A histidine, the only one at the site, sits on a loop between an N-terminal helix and a group of strands in the target, an MmyB-like transcription regulator ligand binding domain-containing protein from Actinomycetes. The binder is a helical miniprotein of 79 residues. Every structure and outcome here comes from computation, and none from an experiment.

Target sequence: MGPEIQDIFDALDPHPAVVYNARYDILATNPAYRDLFVVPETVGTGIRNVLWPLFTVSEEACPVVHRTQELPIMVSTLRGAYGRHTGEPAWESFVEQLSAASPYFAELWRSGDVAPPGPRVKTFRHWATTGEIRMTSVSLSVNGLPECRIVAYTPADEESGERVAALRRRRKA

Starting binder: GIPLHEIIPLPLSTKEELDALSPYDLGKILELALISAEHEKRVLGANDPEIARAYERAADLLRRLIRAARREARREAAQ

Computed backbone of the complex, before any changes:
């Protein structure tokens, strides 16, 4: 992201925010997002993707608490977008590689379910917090090819807001 | 088939396309998203206060982004 666009996106601080495309490739993050989630700093040191680590890390290391509720929705959203990208080598390779890396992803992909994104409460864990972090996610999509989403998180309750604020203070210390 | 919106495509699918957007162009995209969020608040939020609150928070965040984008566009025009 160019310096001017990054500055605009940073104006969402202290609300965690990310821009990703329909394949969940991360295009931009703000500092509050990086407080909650591990994002590789450079291409090639890891996959800069929202979905990939949720299926490839251990369940204990996964930031999503309610995996069997959340991951099917995310895969269904991916499948909805895949229909517009059938035959594209990068899309086919992504699905093939993630299916090979995760039997659970392969199972969800095989189901064929499709869903649009929508606002919902997500529950996250972080090693530096005293409890779970419940955040309302809001996805701001612009239809078109290719597609991108701006996703922001706001605390669903007071405790979660305090836990995000504590992570922010930890970063600034 | 189903009518497609042939109205100007919004090419935000790649990092290169995102990086090429001026602050002015981004502001215009965000204004359209705000109209959408307010519409969804009225439609999906009419009988679900939690959904209505989510879209109101999204609208508030969009307004902050739009103000930031307009500020940057003015800075660019002054250069």
């Amino acid at each position: 992201m160019g310096p001017e666009i990054q500055d605009i996106f940073d104006a969402l601080d202290p609300h965690p925010a990310v821009v990703y495309n329909a394949r969940y490739d991360i295009l931009a993050t703000n500092p509050a997002y990086r407080d909650l989630f591990v994002v590789p700093e450079t291409v090639g040191t890891g996959i800069r993707n929202v979905l990939w680590p949720l299926f490839t890390v251990s369940e204990e290391a996964c930031p999503v608490v309610h995996r069997t509720q959340e991951l099917p929705i995310m895969v269904s959203t991916l499948r909805g977008a895949y229909g517009r990208h059938t035959g594209e080598p990068a899309w086919e390779s992504f699905v093939e590689q993630l299916s090979a890396a995760s039997p659970y992803f392969a199972e969800l992909w095989r189901s064929g379910d499709v869903a649009p994104p929508g606002p919902r409460v997500k529950t996250f864990r972080h090693w530096a917090t005293t409890g779970e972090i419940r955040m309302t996610s809001v996805s701001l999509s612009v239809n078109g090819l290719p597609e991108c989403r701006i996703v922001a998180y706001t605390p669903a309750d007071e405790e979660s807001g305090e836990r995000v604020a504590a992570l922010r203070r930890r970063r600034k210390a | 088939g189903i009518p497609l919106h042939e109205i100007i495509p919004l090419p935000l699918s790649t990092k290169e396309e995102l990086d090429a957007l001026s602050p002015y162009d981004l502001g215009k995209i965000l204004e359209l998203a705000l109209i959408s969020a307010e519409h969804e608040k009225r439609v999906l939020g009419a009988n679900d206060p939690e959904i209505a609150r989510a879209y109101e928070r999204a609208a508030d965040l969009l307004r902050r982004l739009i103000r930031a984008a307009r500020r940057e566009a003015r800075r660019e025009a002054a250069q």

Substitutions always refer to the binder. The starting design has no reliably modelled position on the target.

Round 1 makes L26E, in the binder's second helix, and the predicted consequence for complex formation is a loss. A hydrophobic side chain gives way to a carboxylate, but neither version docks convincingly, so no contact can explain the result. Leu26 stays.

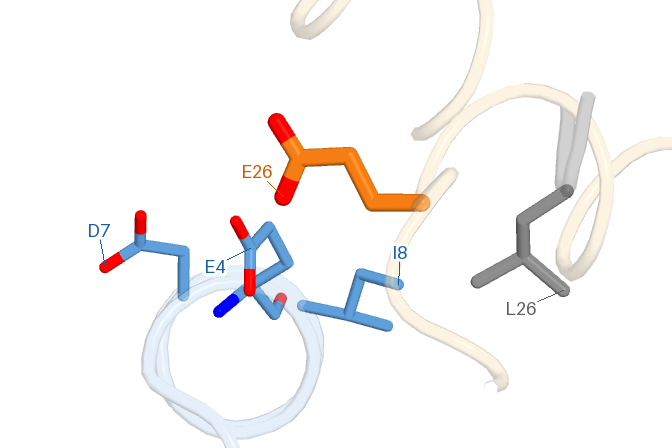
L26E near target Glu4, Asp7 and Ile8, with the old binder laid onto the new pose, the old side chain gray, the new one orange and target residues blue. The close-ups each come from a single predicted structure, whose polar contacts are dashed; the text goes by what most predictions agree on, which may be fewer bonds.

In round 2, with L65Q in the third helix, predicted binding appears diminished. Glutamine offers an amide where leucine offers only hydrocarbon. The placement remains uncertain, and the substitution is dropped.

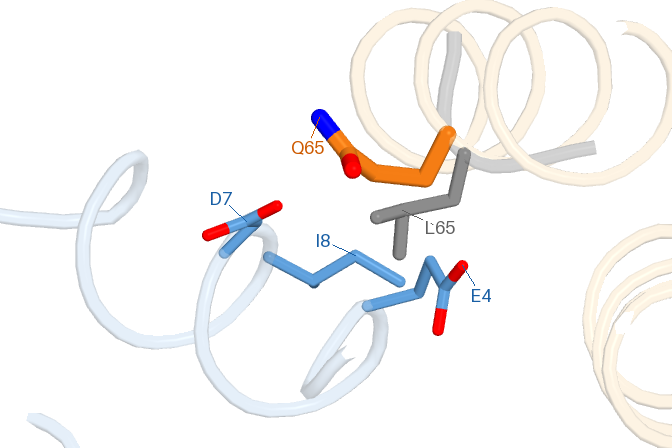
L65Q near target Glu4, Asp7 and Ile8, with the old binder laid onto the new pose.

In round 3, L62R makes for a worse predicted binder. A long, charged side chain one turn from position 65 could disturb either the fold or an interface, and without a trustworthy pose the two cannot be told apart. Leu62 is retained.

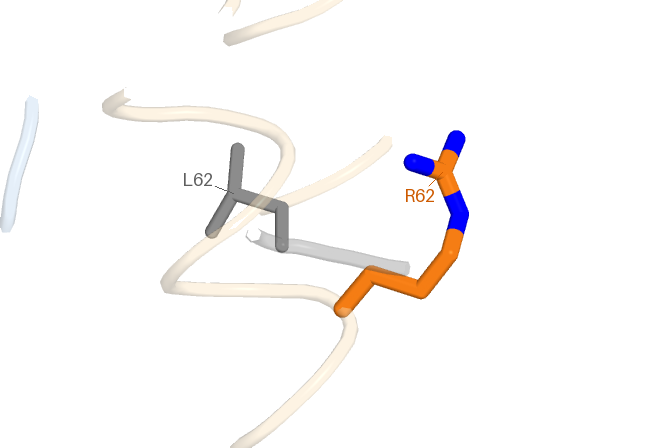
L62R, with the old binder laid onto the new pose and no target residue close enough to draw.

Round 4 tries L65I, and the modelled interaction loses strength against the best design so far, still the starting sequence. Isoleucine is as hydrophobic as leucine but branches nearer the backbone. Shape may therefore matter at this position, although the docking is too uncertain to show how.

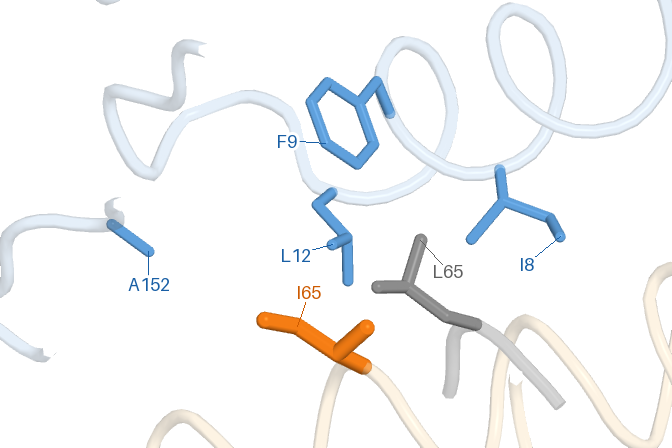
L65I with target Ile8, Phe9, Leu12 and Ala152.

The round 5 variant, L26R, may well bind less tightly than the starting design, according to the prediction. Again the complex is poorly defined. Both signs of charge have now fared worse than leucine, which suggests that position 26 prefers a nonpolar side chain.

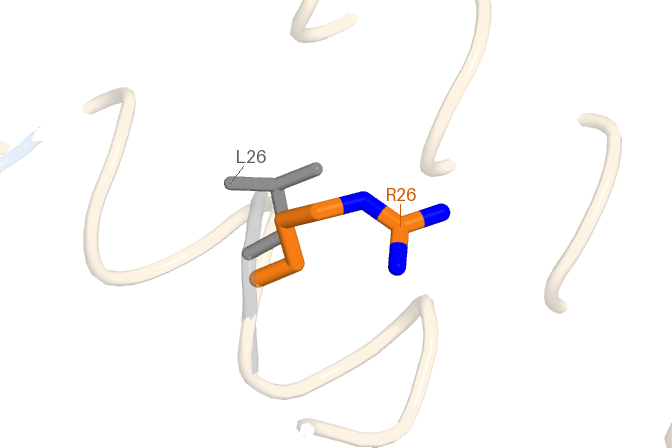
L26R, with the old binder laid onto the new pose and no target residue close enough to draw.

Round 6 combines I29D in the second helix with A69R in the third, and the pair pushes predicted binding downward. Each puts a charge in place of a nonpolar residue. No dependable pose emerges, neither can be blamed alone, and both are discarded.

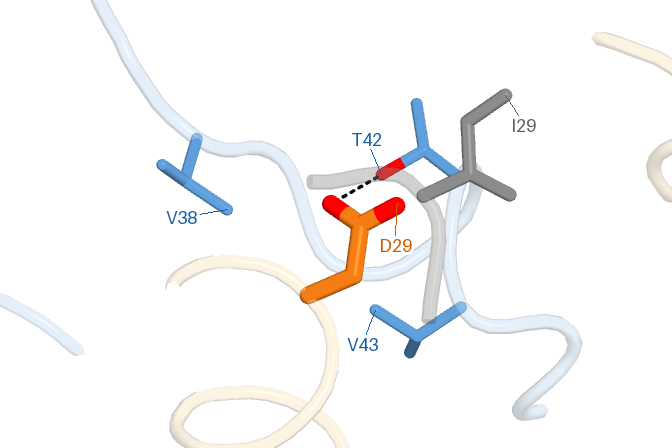
I29D near target Val38, Thr42 and Val43, with the old binder laid onto the new pose.

Round 7 pairs E17Q in the first helix with L61V in the third, with no appreciable consequence for predicted complex formation. One removes a charge and the other shortens a hydrophobic side chain. The binder still has no settled place on the target, and the starting design stands.

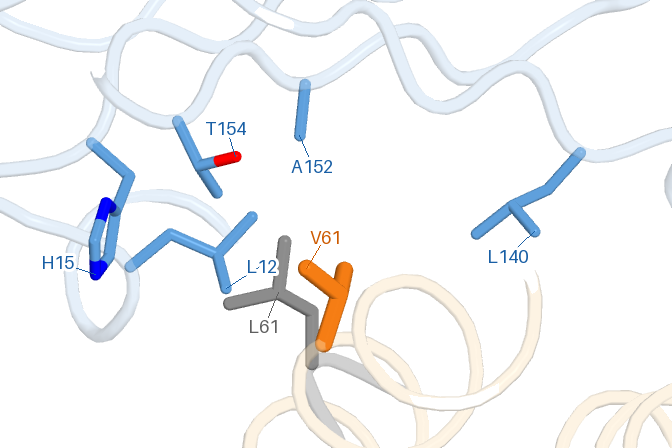
L61V with target Leu12, His15, Leu140, Ala152 and Thr154.

In the presence of L21E, in round 8, modelled binding appears reduced. The new carboxylate lies in the loop between the first two helices. There are no reliable contacts to account for the outcome, and Leu21 remains.

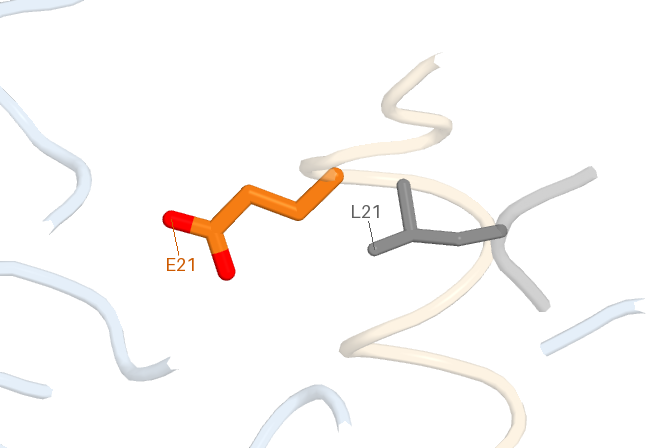
L21E, with the old binder laid onto the new pose and no target residue close enough to draw.

In round 9, L10G and R57W together make for a better predicted binder, and a credible pose appears. Gly10, in a loop, has no consistent contact with the target. Trp57, in the third helix, lies against the target's His15 and its strand residues Val138, Ala152, Tyr153 and Thr154. A broad, rigid indole can cover such a patch without burying a charge, so it plausibly anchors the complex, though its effect is not separated from that of the glycine. Both substitutions are carried forward.

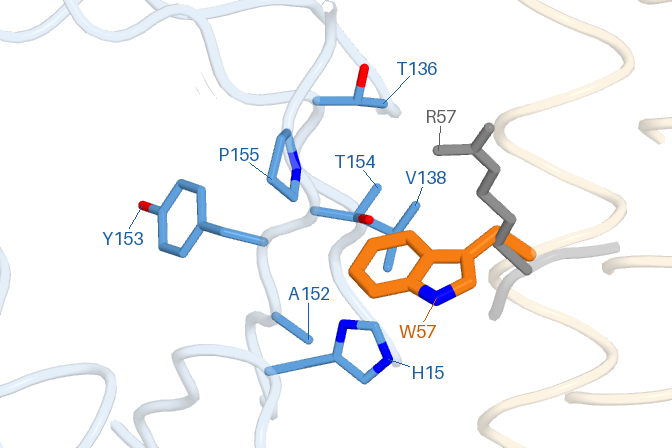
R57W with target His15, Thr136, Val138, Ala152, Tyr153, Thr154 and Pro155.

Round 10 introduces E72H, farther along the third helix, and the computed interaction gains strength over the best design so far. Glu72 touches the target's Ile8 but holds its negative charge close to the target's Asp7. His72 keeps the Ile8 contact and also rests against Glu4 and Asp7. Replacing a carboxylate with a largely neutral ring probably relieves repulsion at this acidic end of the target helix. Elsewhere, the binder's own Ile8 picks up a contact with target Trp52. His72 is kept.

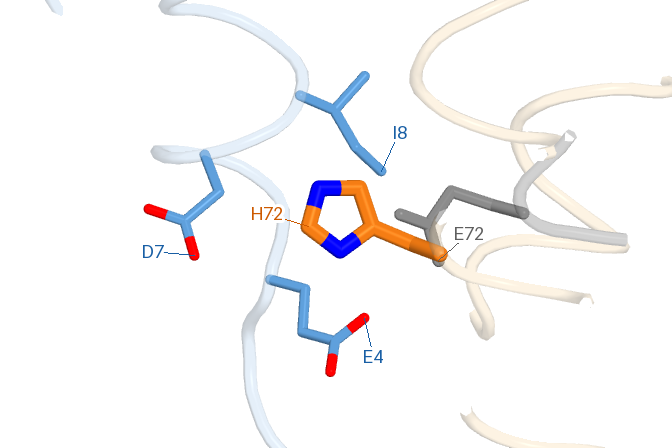
E72H with target Glu4, Asp7 and Ile8.

The round 11 variant adds D19F in the first helix and is predicted to bind more tightly than the best design so far. Asp19 only grazes the target's Met1 and Gly2, whereas Phe19 settles against Gly2 and Ile5, nonpolar surface better suited to a phenyl ring than to a carboxylate. Binder Leu65 also reaches target Phe9. These gains seem to outweigh two other changes: binder Lys15 comes near the like-charged target Arg48, and binder Ile8 loses contact with target Ile47. Phe19 is carried forward.

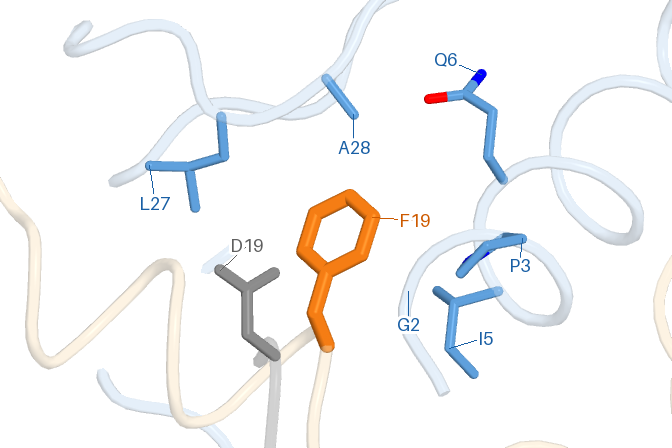
D19F with target Gly2, Pro3, Ile5, Gln6, Leu27 and Ala28.

Round 12 brings L18V and L61E, which together push predicted binding sharply downward. In the first helix, Leu18 spans the target's Ile5, Phe9, Leu27 and Leu145, and the shorter valine no longer reaches Phe9. Glu61 touches target Leu12 as Leu61 does, but sets a charge against a hydrocarbon side chain.

The pose shifts as well. Binder Ala54 and Tyr55 leave target Pro119, and Trp57 leaves target Val138. Binder Pro9 and Leu12 instead meet target Arg84 and Arg23, respectively, and binder Ser13 forms a backbone hydrogen bond with target Asn21. The shortened side chain, the added charge or both could be responsible, and neither substitution is kept.

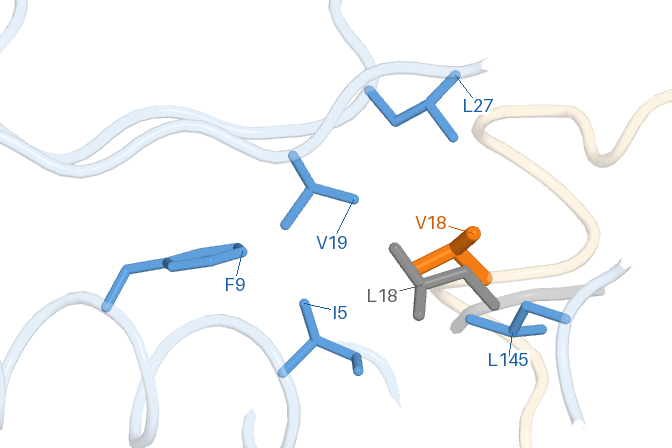
L18V with target Ile5, Phe9, Val19, Leu27 and Leu145.

Round 13 revisits L65I, now with A68L, and the predicted consequence for the complex is a loss. Leu65 contacts the target's Ile8, Phe9 and Leu12, while Ile65 misses Phe9. Leu68 adds bulk but, like alanine, touches only target Ile8. The binder moves: Tyr55 gains target Val138, but Ala54 loses target Pro119, and Arg64 gives up its hydrogen bonds to the backbone of target Ala11 and Asp13. Since L65I also fared worse alone in round 4, it probably contributes, while the share of A68L is unknown. Both are dropped.

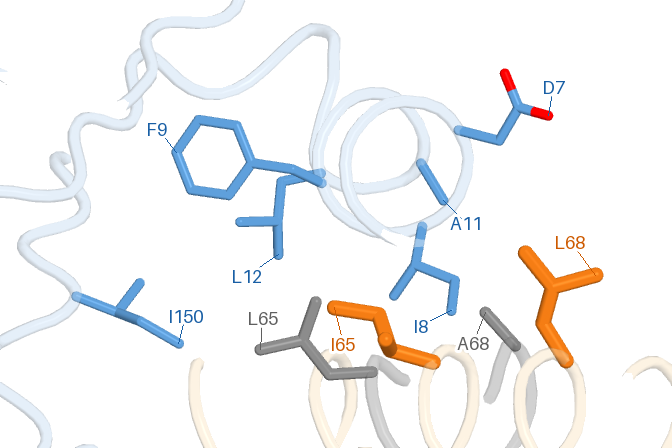
L65I and A68L with target Asp7, Ile8, Phe9, Ala11, Leu12 and Ile150.

With L26F, in round 14, modelled binding appears enhanced. Phe26 touches the same target residues as Leu26, Ile5 and Ile8, and binder Ala58 gains a contact with target Leu140. The larger ring may cover the two isoleucines more fully, a reading consistent with the poorer showing of glutamate and arginine here. Phe26 joins the best design so far.

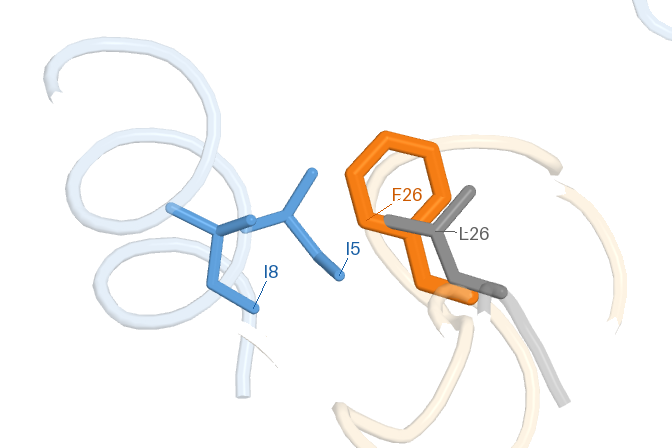
L26F with target Ile5 and Ile8.

In round 15, A69Y makes for a far worse predicted binder. Tyrosine, like alanine, contacts only the target's Ile8, but the pose changes around it. Binder Phe19 loses target Gly2, Gln6 and Ala28, while binder Tyr55 gains target Val138. The likely cause is a lack of room beside Ile8, so that a large side chain levers the binder out of place. Arginine, also large, was part of the pair that fared worse in round 6. Ala69 stays.

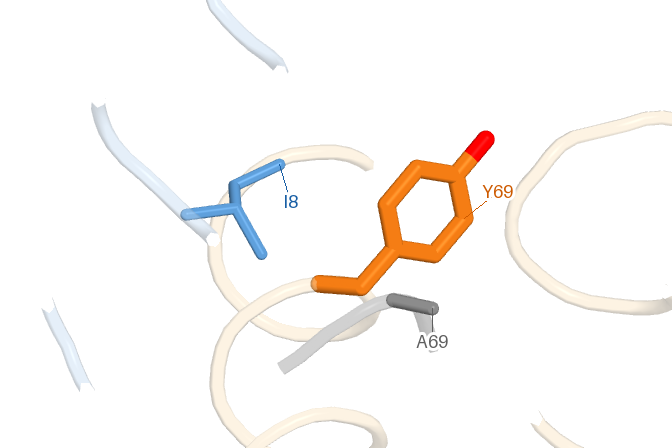
A69Y with target Ile8.

The best design overall is that of round 14, carrying L10G, D19F, L26F, R57W and E72H. It is predicted to bind far better than the starting design, and its interface is modelled with confidence.

Final binder: GIPLHEIIPGPLSTKEELFALSPYDFGKILELALISAEHEKRVLGANDPEIARAYEWAADLLRRLIRAARRHARREAAQ

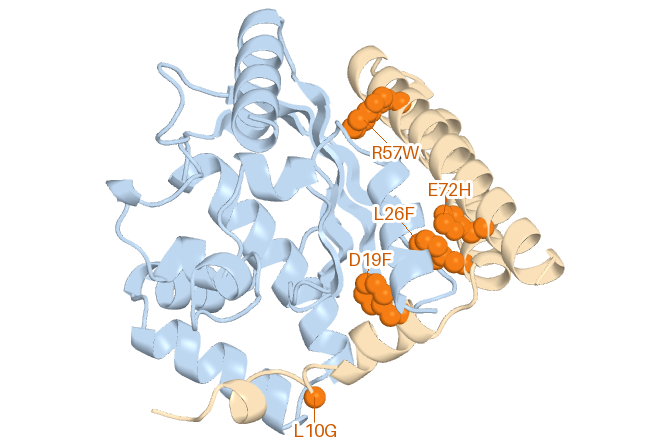
The final complex, with the target pale blue, the binder pale orange and the side chains that differ from the start as orange spheres.

The predictions favor a binder that covers two neighboring, largely nonpolar surfaces. On the target's first helix, Ile5, Ile8, Phe9 and Leu12 are met by phenylalanines at binder positions 19 and 26 and leucines at 18, 61 and 65. On the target's strands and His15, the favored partner is a broad aromatic residue, Trp57, with binder Ala58 and Leu62 alongside on target Leu140. Binder Arg64 adds hydrogen bonds to the backbone of target Ala11 and Asp13. Beside the target's Glu4 and Asp7, histidine at binder position 72 is preferred to glutamate, and binder Glu76 remains close to Glu4 as a possible, untested source of repulsion.

The predictions disfavor charge at binder positions 21, 26 and 62, glutamine or isoleucine at 65, and bulk at 69, where alanine fits against target Ile8. Shortening Leu18 and charging position 61 are disfavored at least in combination. Aromatic rings are favored where there appears to be open nonpolar surface to cover, and a small side chain where the two proteins already lie close.